Target, the regulator of autolytic activity from Brevibacillus (possibly one domain of it): MPKGLIIRDGVRQLNKIIGMMITQELSEVGITMPQISVMRKIKDGPMTIGQLSKDLYLSCSTVSGIVDRLEREGYIERVRDTADRRVVWIHITNKFEEMANSIPVMQKEYFTELIKDLSEEEIDKIVDALQLLIRQFEKRIEERT

Starting minibinder, 82 residues: MRTPEELEKLDVLRDAFYRARDMAREHAEEVDEGRFRFYVDAAIAELAEERGMSAADLSLFYAFGGRDDLEAEFFEIYRELQ

Co-folded model of the target and the binder:
Amino acid sequence: MPKGLIIRDGVRQLNKIIGMMITQELSEVGITMPQISVMRKIKDGPMTIGQLSKDLYLSCSTVSGIVDRLEREGYIERVRDTADRRVVWIHITNKFEEMANSIPVMQKEYFTELIKDLSEEEIDKIVDALQLLIRQFEKRIEERT
Amino acid sequence: MRTPEELEKLDVLRDAFYRARDMAREHAEEVDEGRFRFYVDAAIAELAEERGMSAADLSLFYAFGGRDDLEAEFFEIYRELQ
């Protein structure tokens, strides 16, 4: 088998496995990927439905449905702007912070824990291989311009 | 062999691919594979609610087997967007 195909298939399989791990952890708390995506956008500050729609590339009706479910569960709250009552801000709550802190995949240390049984030498090899591959693909994109 | 319940979930997931295609077409920007997979996740959540199913359970079923069953169909629809 050509090694280029082995690399392509390996990258696809790694992405698939990471997605499986994330989905499994989110399912344990009853949260979906779109819900997490909204929560991550507003973590550093409140946003409107319109801003979320633009940032997530989802229709306003789709975003509104996600926000409704998050509000029903207590993870976000709607707050009217004090200066312009037509503006409604979507704020993260303390319940979200508590939930996020309880999910391993949301922690900075998550990937470190996954590889803790590898030696530093093995980890360095993986990091070097990934950086080499990323740089090679970036070079090919640049050559097309 | 897929059970009747699993076959129903696969049918709902196929519907999610077409809804995700509609979501992708509403935006003028080029849609890569990751973006289309995100639209599939959003469509799964919407359809699950509409049909009285758990979005978490349907997402888990897709991730842990349904994706393999439907990957050819996923890429067939993704190629239409290119």

The target's site is mostly helical. It includes nonpolar Met20, Met33 and Pro34, polar Thr23, Thr32 and Thr62, a loop bearing Tyr57 and Leu58, and positively charged Arg12, Lys16, Arg69 and Arg72. Every structure and outcome here reflects a computer model's view of the interface, not a laboratory measurement.

Each round mutates the binder's parent sequence, meaning the best design so far, and is compared with it.

## Round 1

Q: In the binder, Ala42 grazes target Pro34 and Leu58, while Leu60 rests against target Thr23 and Gln24. Would skipping p.Ala42Val with p.Leu60Ala mean missing a better binder?

A: Yes, predicted binding improves, and this becomes the parent sequence. Val42 settles against both nonpolar neighbors, while Ala60 only brushes target Thr23. Better filling at 42 may outweigh the lost leucine contacts and two hydrogen bonds lost elsewhere, but neither mutation is tested alone.

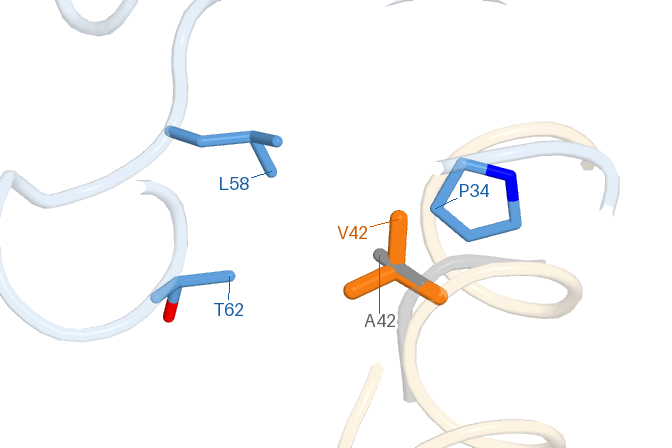
p.Ala42Val beside target Pro34, Leu58 and Thr62, with the old side chain gray, the new one orange and target residues blue. These views use one predicted model apiece and draw its polar contacts as dashes; the text goes by what most predictions agree on, which may be fewer bonds.

## Round 2

Q: Binder Phe38 lies against target Met33, Ser37 and Leu58. Would p.Phe38Tyr bind more weakly or more strongly?

A: More weakly, the model predicts. Tyr38 hydrogen-bonds to the backbone of target Leu56 and keeps Leu58, but leaves Met33 and Ser37. The hydroxyl may pull the ring from a better position.

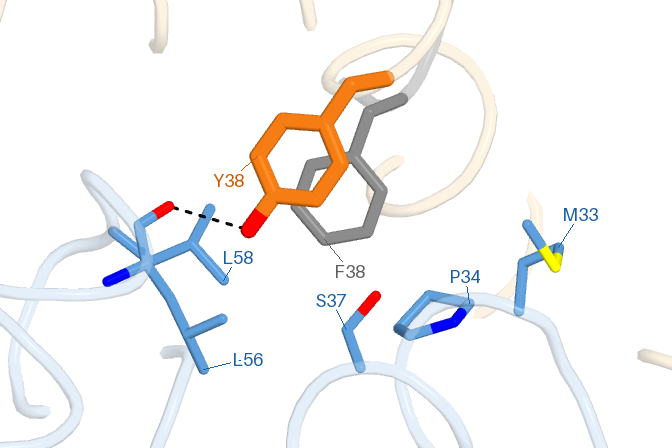
p.Phe38Tyr with target Met33, Ser37, Leu56 and Leu58.

## Round 3

Q: His27, in a binder loop, leans on target Tyr57 and Leu58. Would binding suffer with p.His27Ser?

A: No, it is predicted to hold steady. Little Ser27 makes no lasting contact, suggesting that the histidine contributes little.

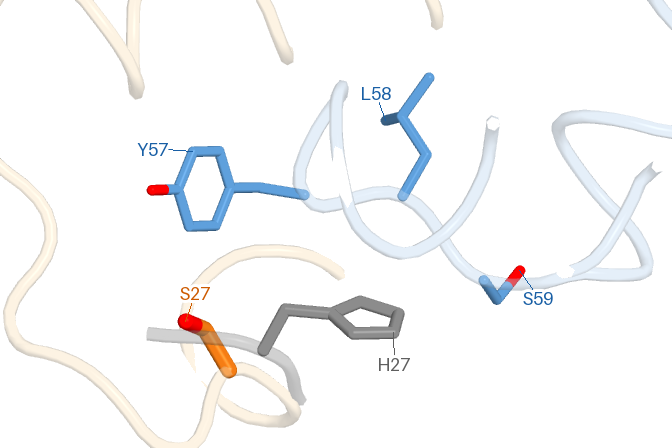
p.His27Ser near target Tyr57, Leu58 and Ser59.

## Round 4

Q: Binder Phe64 covers target Met20 and Gln24. What would you expect from p.Phe64Gln?

A: Expect roughly unchanged binding. Gln64 only skims those residues, so the ring may be dispensable, or small contact shifts elsewhere may compensate. The parent sequence keeps Phe64.

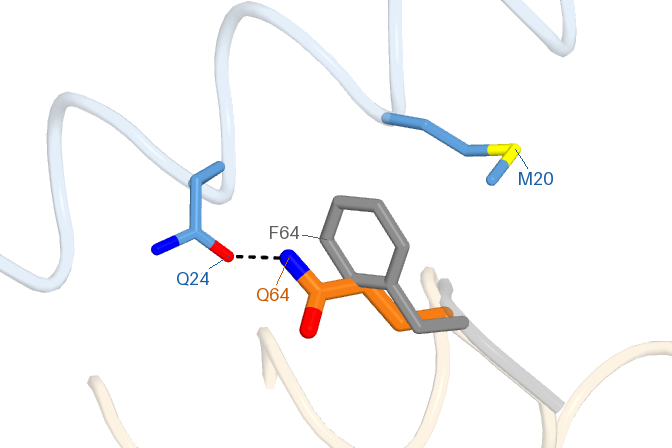
p.Phe64Gln beside target Met20 and Gln24.

## Round 5

Q: Will the target be held less tightly after p.His27Val replaces the ring touching its Tyr57 and Leu58?

A: No, about equally tightly in the prediction. Val27 just reaches target Tyr57. As with serine, losing the ring seems to cost little, and His27 stays.

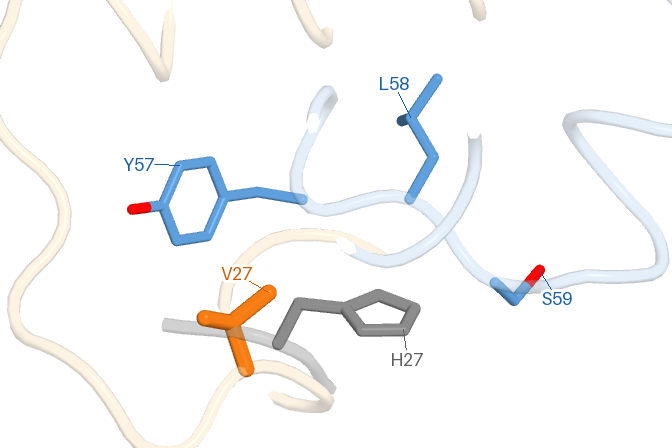
p.His27Val near target Tyr57, Leu58 and Ser59.

## Round 6

Q: Binder Phe38 contacts target Met33, Ser37 and Leu58, and binder Asp41 also meets Met33. Would I regret ordering p.Phe38Leu with p.Asp41Glu?

A: Probably; predicted binding gets worse. Glu41 reaches target Met33 and Pro34, but Leu38 makes only glancing contact with target Pro34, Ser37 and Leu56. Leucine may fill the ring's space poorly, though the paired mutations cannot be separated.

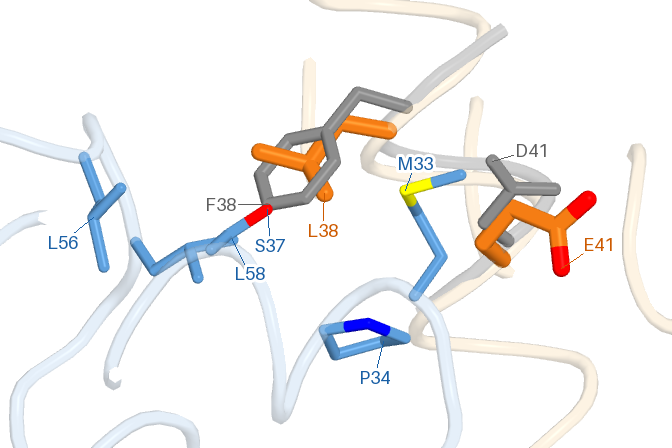
p.Phe38Leu and p.Asp41Glu with target Met33, Pro34, Ser37, Leu56 and Leu58.

## Round 7

Q: Ala60, in the binder's third helix, brushes target Thr23. Would passing over p.Ala60Pro mean missing a better binder?

A: No, predicted binding falls sharply. Pro60 has no stable contact, and binder Ala63, Phe64 and Arg67 lose their packing against target Thr23, Gln24 and Lys16, respectively. Proline lacks the backbone NH a helix uses and probably distorts this stretch.

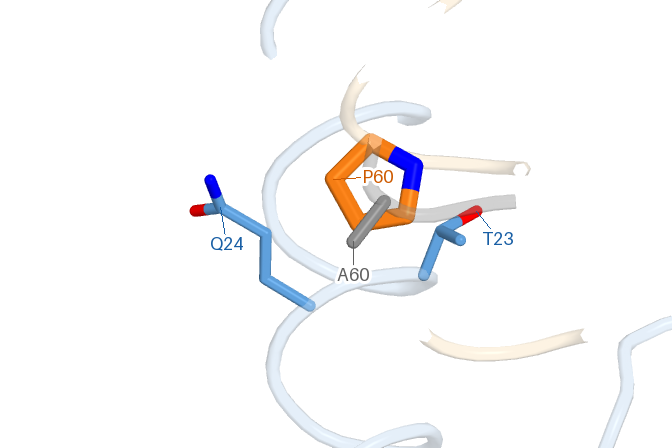
p.Ala60Pro near target Thr23 and Gln24.

## Round 8

Q: Binder Glu33 forms a salt bridge with target Arg12, and binder Ser59 grazes target Thr23. Would p.Glu33Arg with p.Ser59Ala weaken or strengthen binding?

A: Weaken it, according to the model. Arg33 puts a positive charge beside target Arg12, while Ala59 grazes much as serine did. Trading attraction for repulsion is the likelier cause, although it is not isolated.

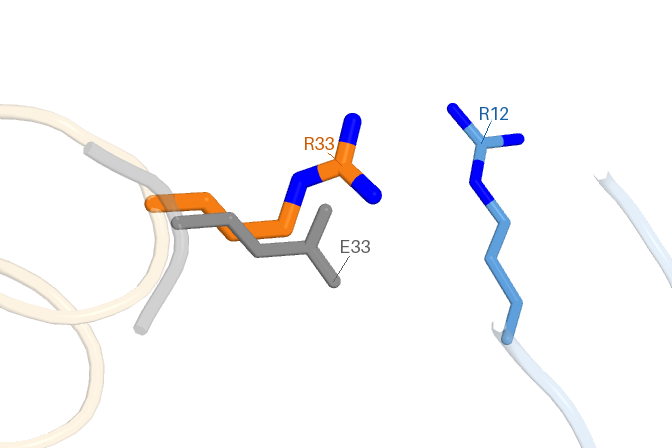
p.Glu33Arg beside target Arg12.

## Round 9

Q: Binder Ala60 has only its light contact with target Thr23. Would p.Ala60Asp hurt binding?

A: Yes, binding is predicted to suffer. Asp60 skims target Thr23 and Ser27, and binder Ala56 loses contact with Ser27. The carboxylate gains no charged partner, and aspartate suits a helix less well than alanine; either could contribute.

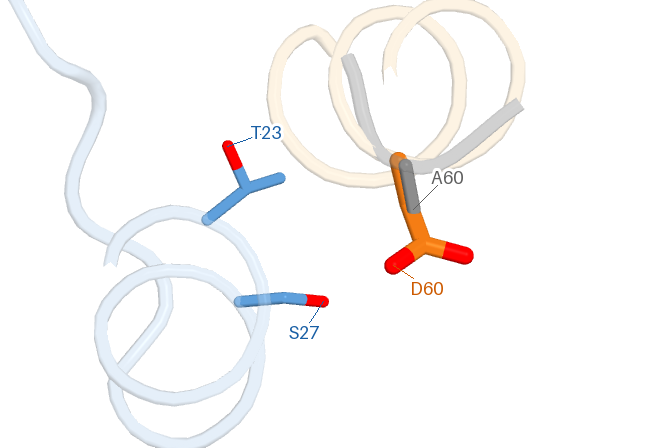
p.Ala60Asp near target Thr23 and Ser27.

## Round 10

Q: Binder Glu46 lightly touches target Thr62. What should I expect from p.Glu46Arg?

A: Expect weaker binding. Arg46 touches the threonine just as lightly, so direct contacts do not explain the decline. A positive charge may be unwelcome one helical turn from binder Glu49, which faces target Arg69 and Arg72.

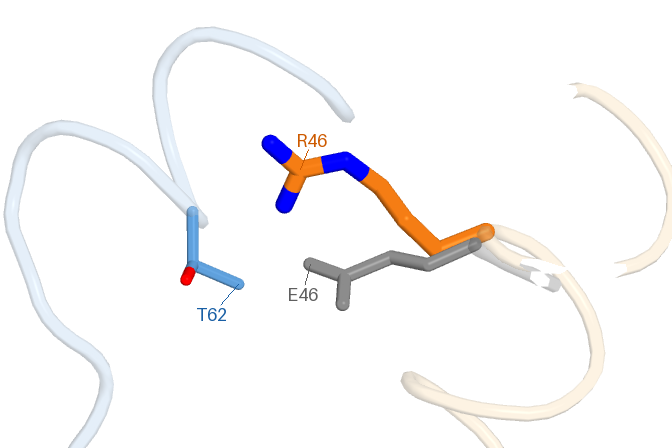
p.Glu46Arg beside target Thr62.

## Round 11

Q: Will the target be bound less tightly after p.Glu46Thr replaces that same glutamate at the edge of its Thr62?

A: No, the modelled binding is about the same, and Glu46 stays. Thr46 makes no sustained contact. The glutamate thus appears unnecessary, which suggests arginine brings a penalty of its own.

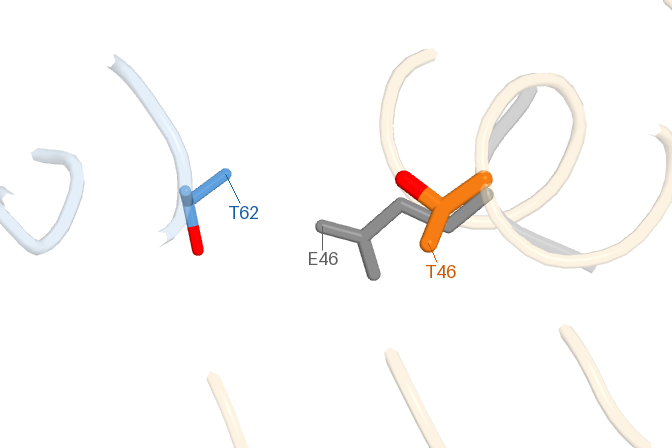
p.Glu46Thr near target Thr62.

## Round 12

Q: Ala45, in the binder's second helix, sits against target Thr32. Is p.Ala45Asn an order I would regret?

A: No, it improves predicted binding and joins the parent sequence. Asn45 hydrogen-bonds to target Thr32 and nestles against both it and Pro34. A short polar side chain seems to suit this spot, adding a bond while extending the packing.

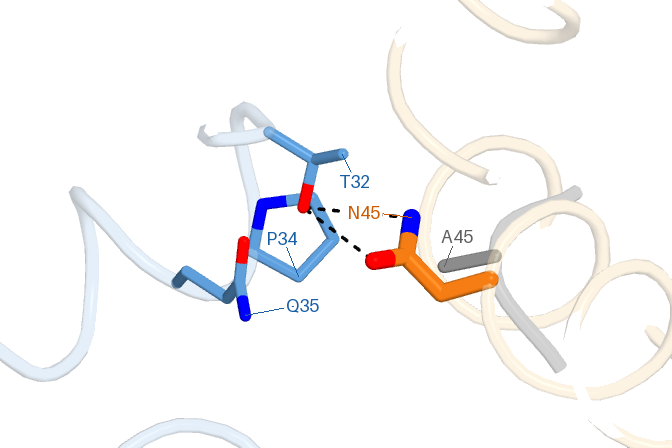
p.Ala45Asn with target Thr32, Pro34 and Gln35.

## Round 13

Q: Binder His27 now rests on target Tyr57, and binder Glu33 both touches and pairs with target Arg12. Would leaving out p.His27Asn with p.Glu33Trp mean missing a better binder?

A: No, computed binding is far weaker. Asn27 meets target Tyr57 and Leu58 and hydrogen-bonds to the backbone of target Ser59. Trp33 finds no steady partner, and binder Phe75 also loses target Arg12. Since position 27 tolerates other replacements, suspicion falls on position 33, without proof.

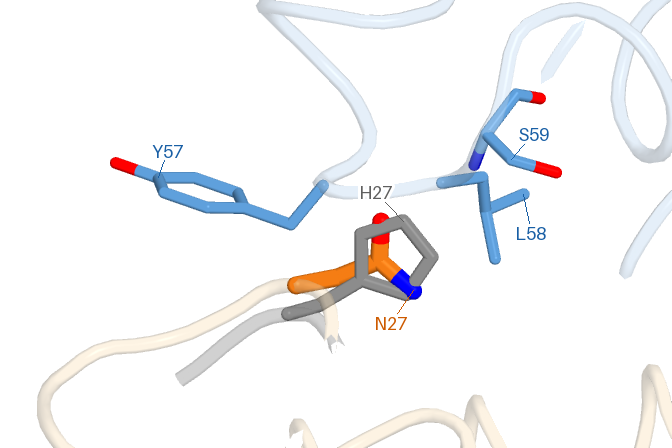
p.His27Asn near target Tyr57, Leu58 and Ser59.

## Round 14

Q: Binder Arg35 lies along target Tyr57, and binder Glu46 grazes target Thr62. Would p.Arg35Phe with p.Glu46Asn bind more weakly or more strongly?

A: More weakly, by the prediction. Phe35 still lies against the tyrosine, while Asn46 has no regular contact. Threonine loses the same contact at 46 harmlessly, which hints at position 35, but the contacts offer no clear explanation.

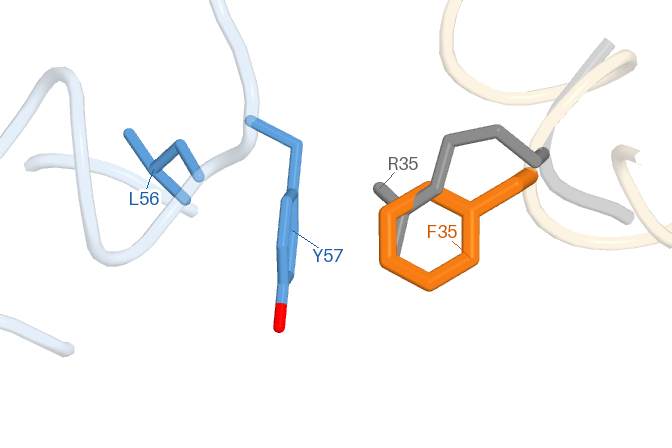
p.Arg35Phe beside target Leu56 and Tyr57.

## Round 15

Q: Binder Asn45 hydrogen-bonds to target Thr32 and presses against Thr32 and Pro34. Would binding suffer with p.Asn45Asp?

A: No, predicted binding improves, and Asp45 enters the parent sequence. The contacts are unchanged, so they alone cannot explain the gain. A carboxylate may accept the hydrogen bond more strongly or feel the pull of target Arg69, although no salt bridge appears.

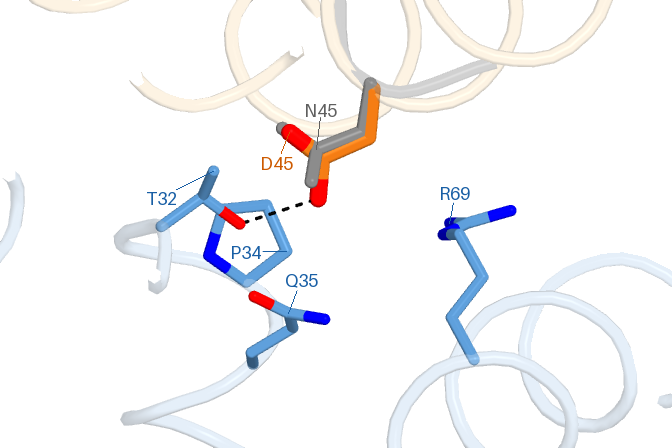
p.Asn45Asp with target Thr32, Pro34, Gln35 and Arg69.

## Round 16

Q: Binder Ser59 makes faint contact with target Thr23 and Thr32. What would you expect from p.Ser59Tyr?

A: Expect much weaker binding. Tyr59 presses against target Thr32, but binder Phe38 and Asp45 both lose target Pro34, and binder Ala56 loses target Gly30. The bulky ring probably wedges apart surfaces that otherwise fit.

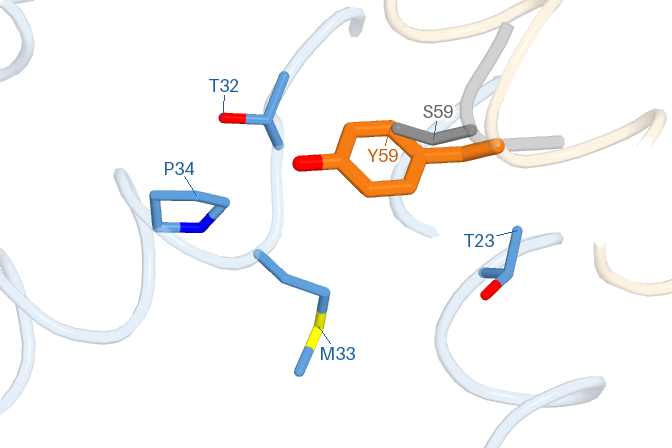
p.Ser59Tyr with target Thr23, Thr32, Met33 and Pro34.

## The resulting design

The best design comes from round 15 and carries p.Ala42Val, p.Ala45Asp and p.Leu60Ala. It is predicted to bind far better than the starting minibinder, and its interface is modelled with confidence.

Final sequence: MRTPEELEKLDVLRDAFYRARDMAREHAEEVDEGRFRFYVDVAIDELAEERGMSAADLSAFYAFGGRDDLEAEFFEIYRELQ

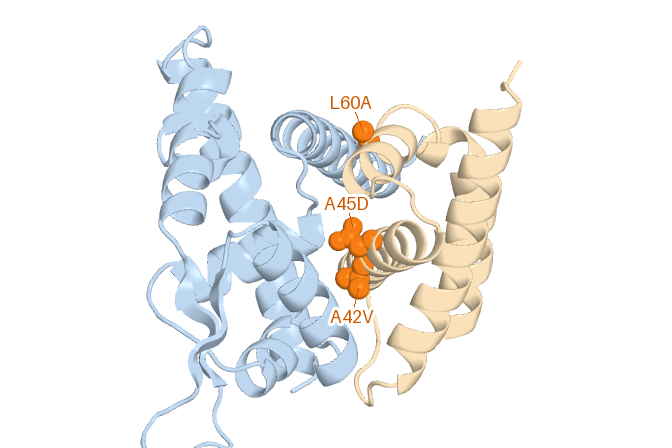
The final complex, with the target pale blue, the binder pale orange and side chains that differ from the start as orange spheres.

## What this target wants

The predictions favor a second binder helix fitted closely to target Thr32, Pro34 and Leu58. Phenylalanine suits binder position 38, where tyrosine does worse. Valine at 42 adds nonpolar packing, though its benefit is seen only alongside Ala60. Position 45 favors a short hydrogen-bond acceptor, with aspartate ahead of asparagine and both ahead of alanine.

Acidic binder residues meet the target's positive charges: Glu33 pairs with Arg12, Glu49 with Arg72 and Asp68 with Lys16. Both variants replacing Glu33 fare worse, each with a second mutation. The other two pairs go untested, as does the hydrogen bond from binder Tyr39 to the backbone of target Tyr57.

Binder positions 27 and 64 tolerate the single replacements tried, and 46 accepts threonine, all without predicted gain. The predictions favor small residues at 59 and 60, and argue against tyrosine at 59, proline or aspartate at 60, and arginine at 46 or, less certainly, 33.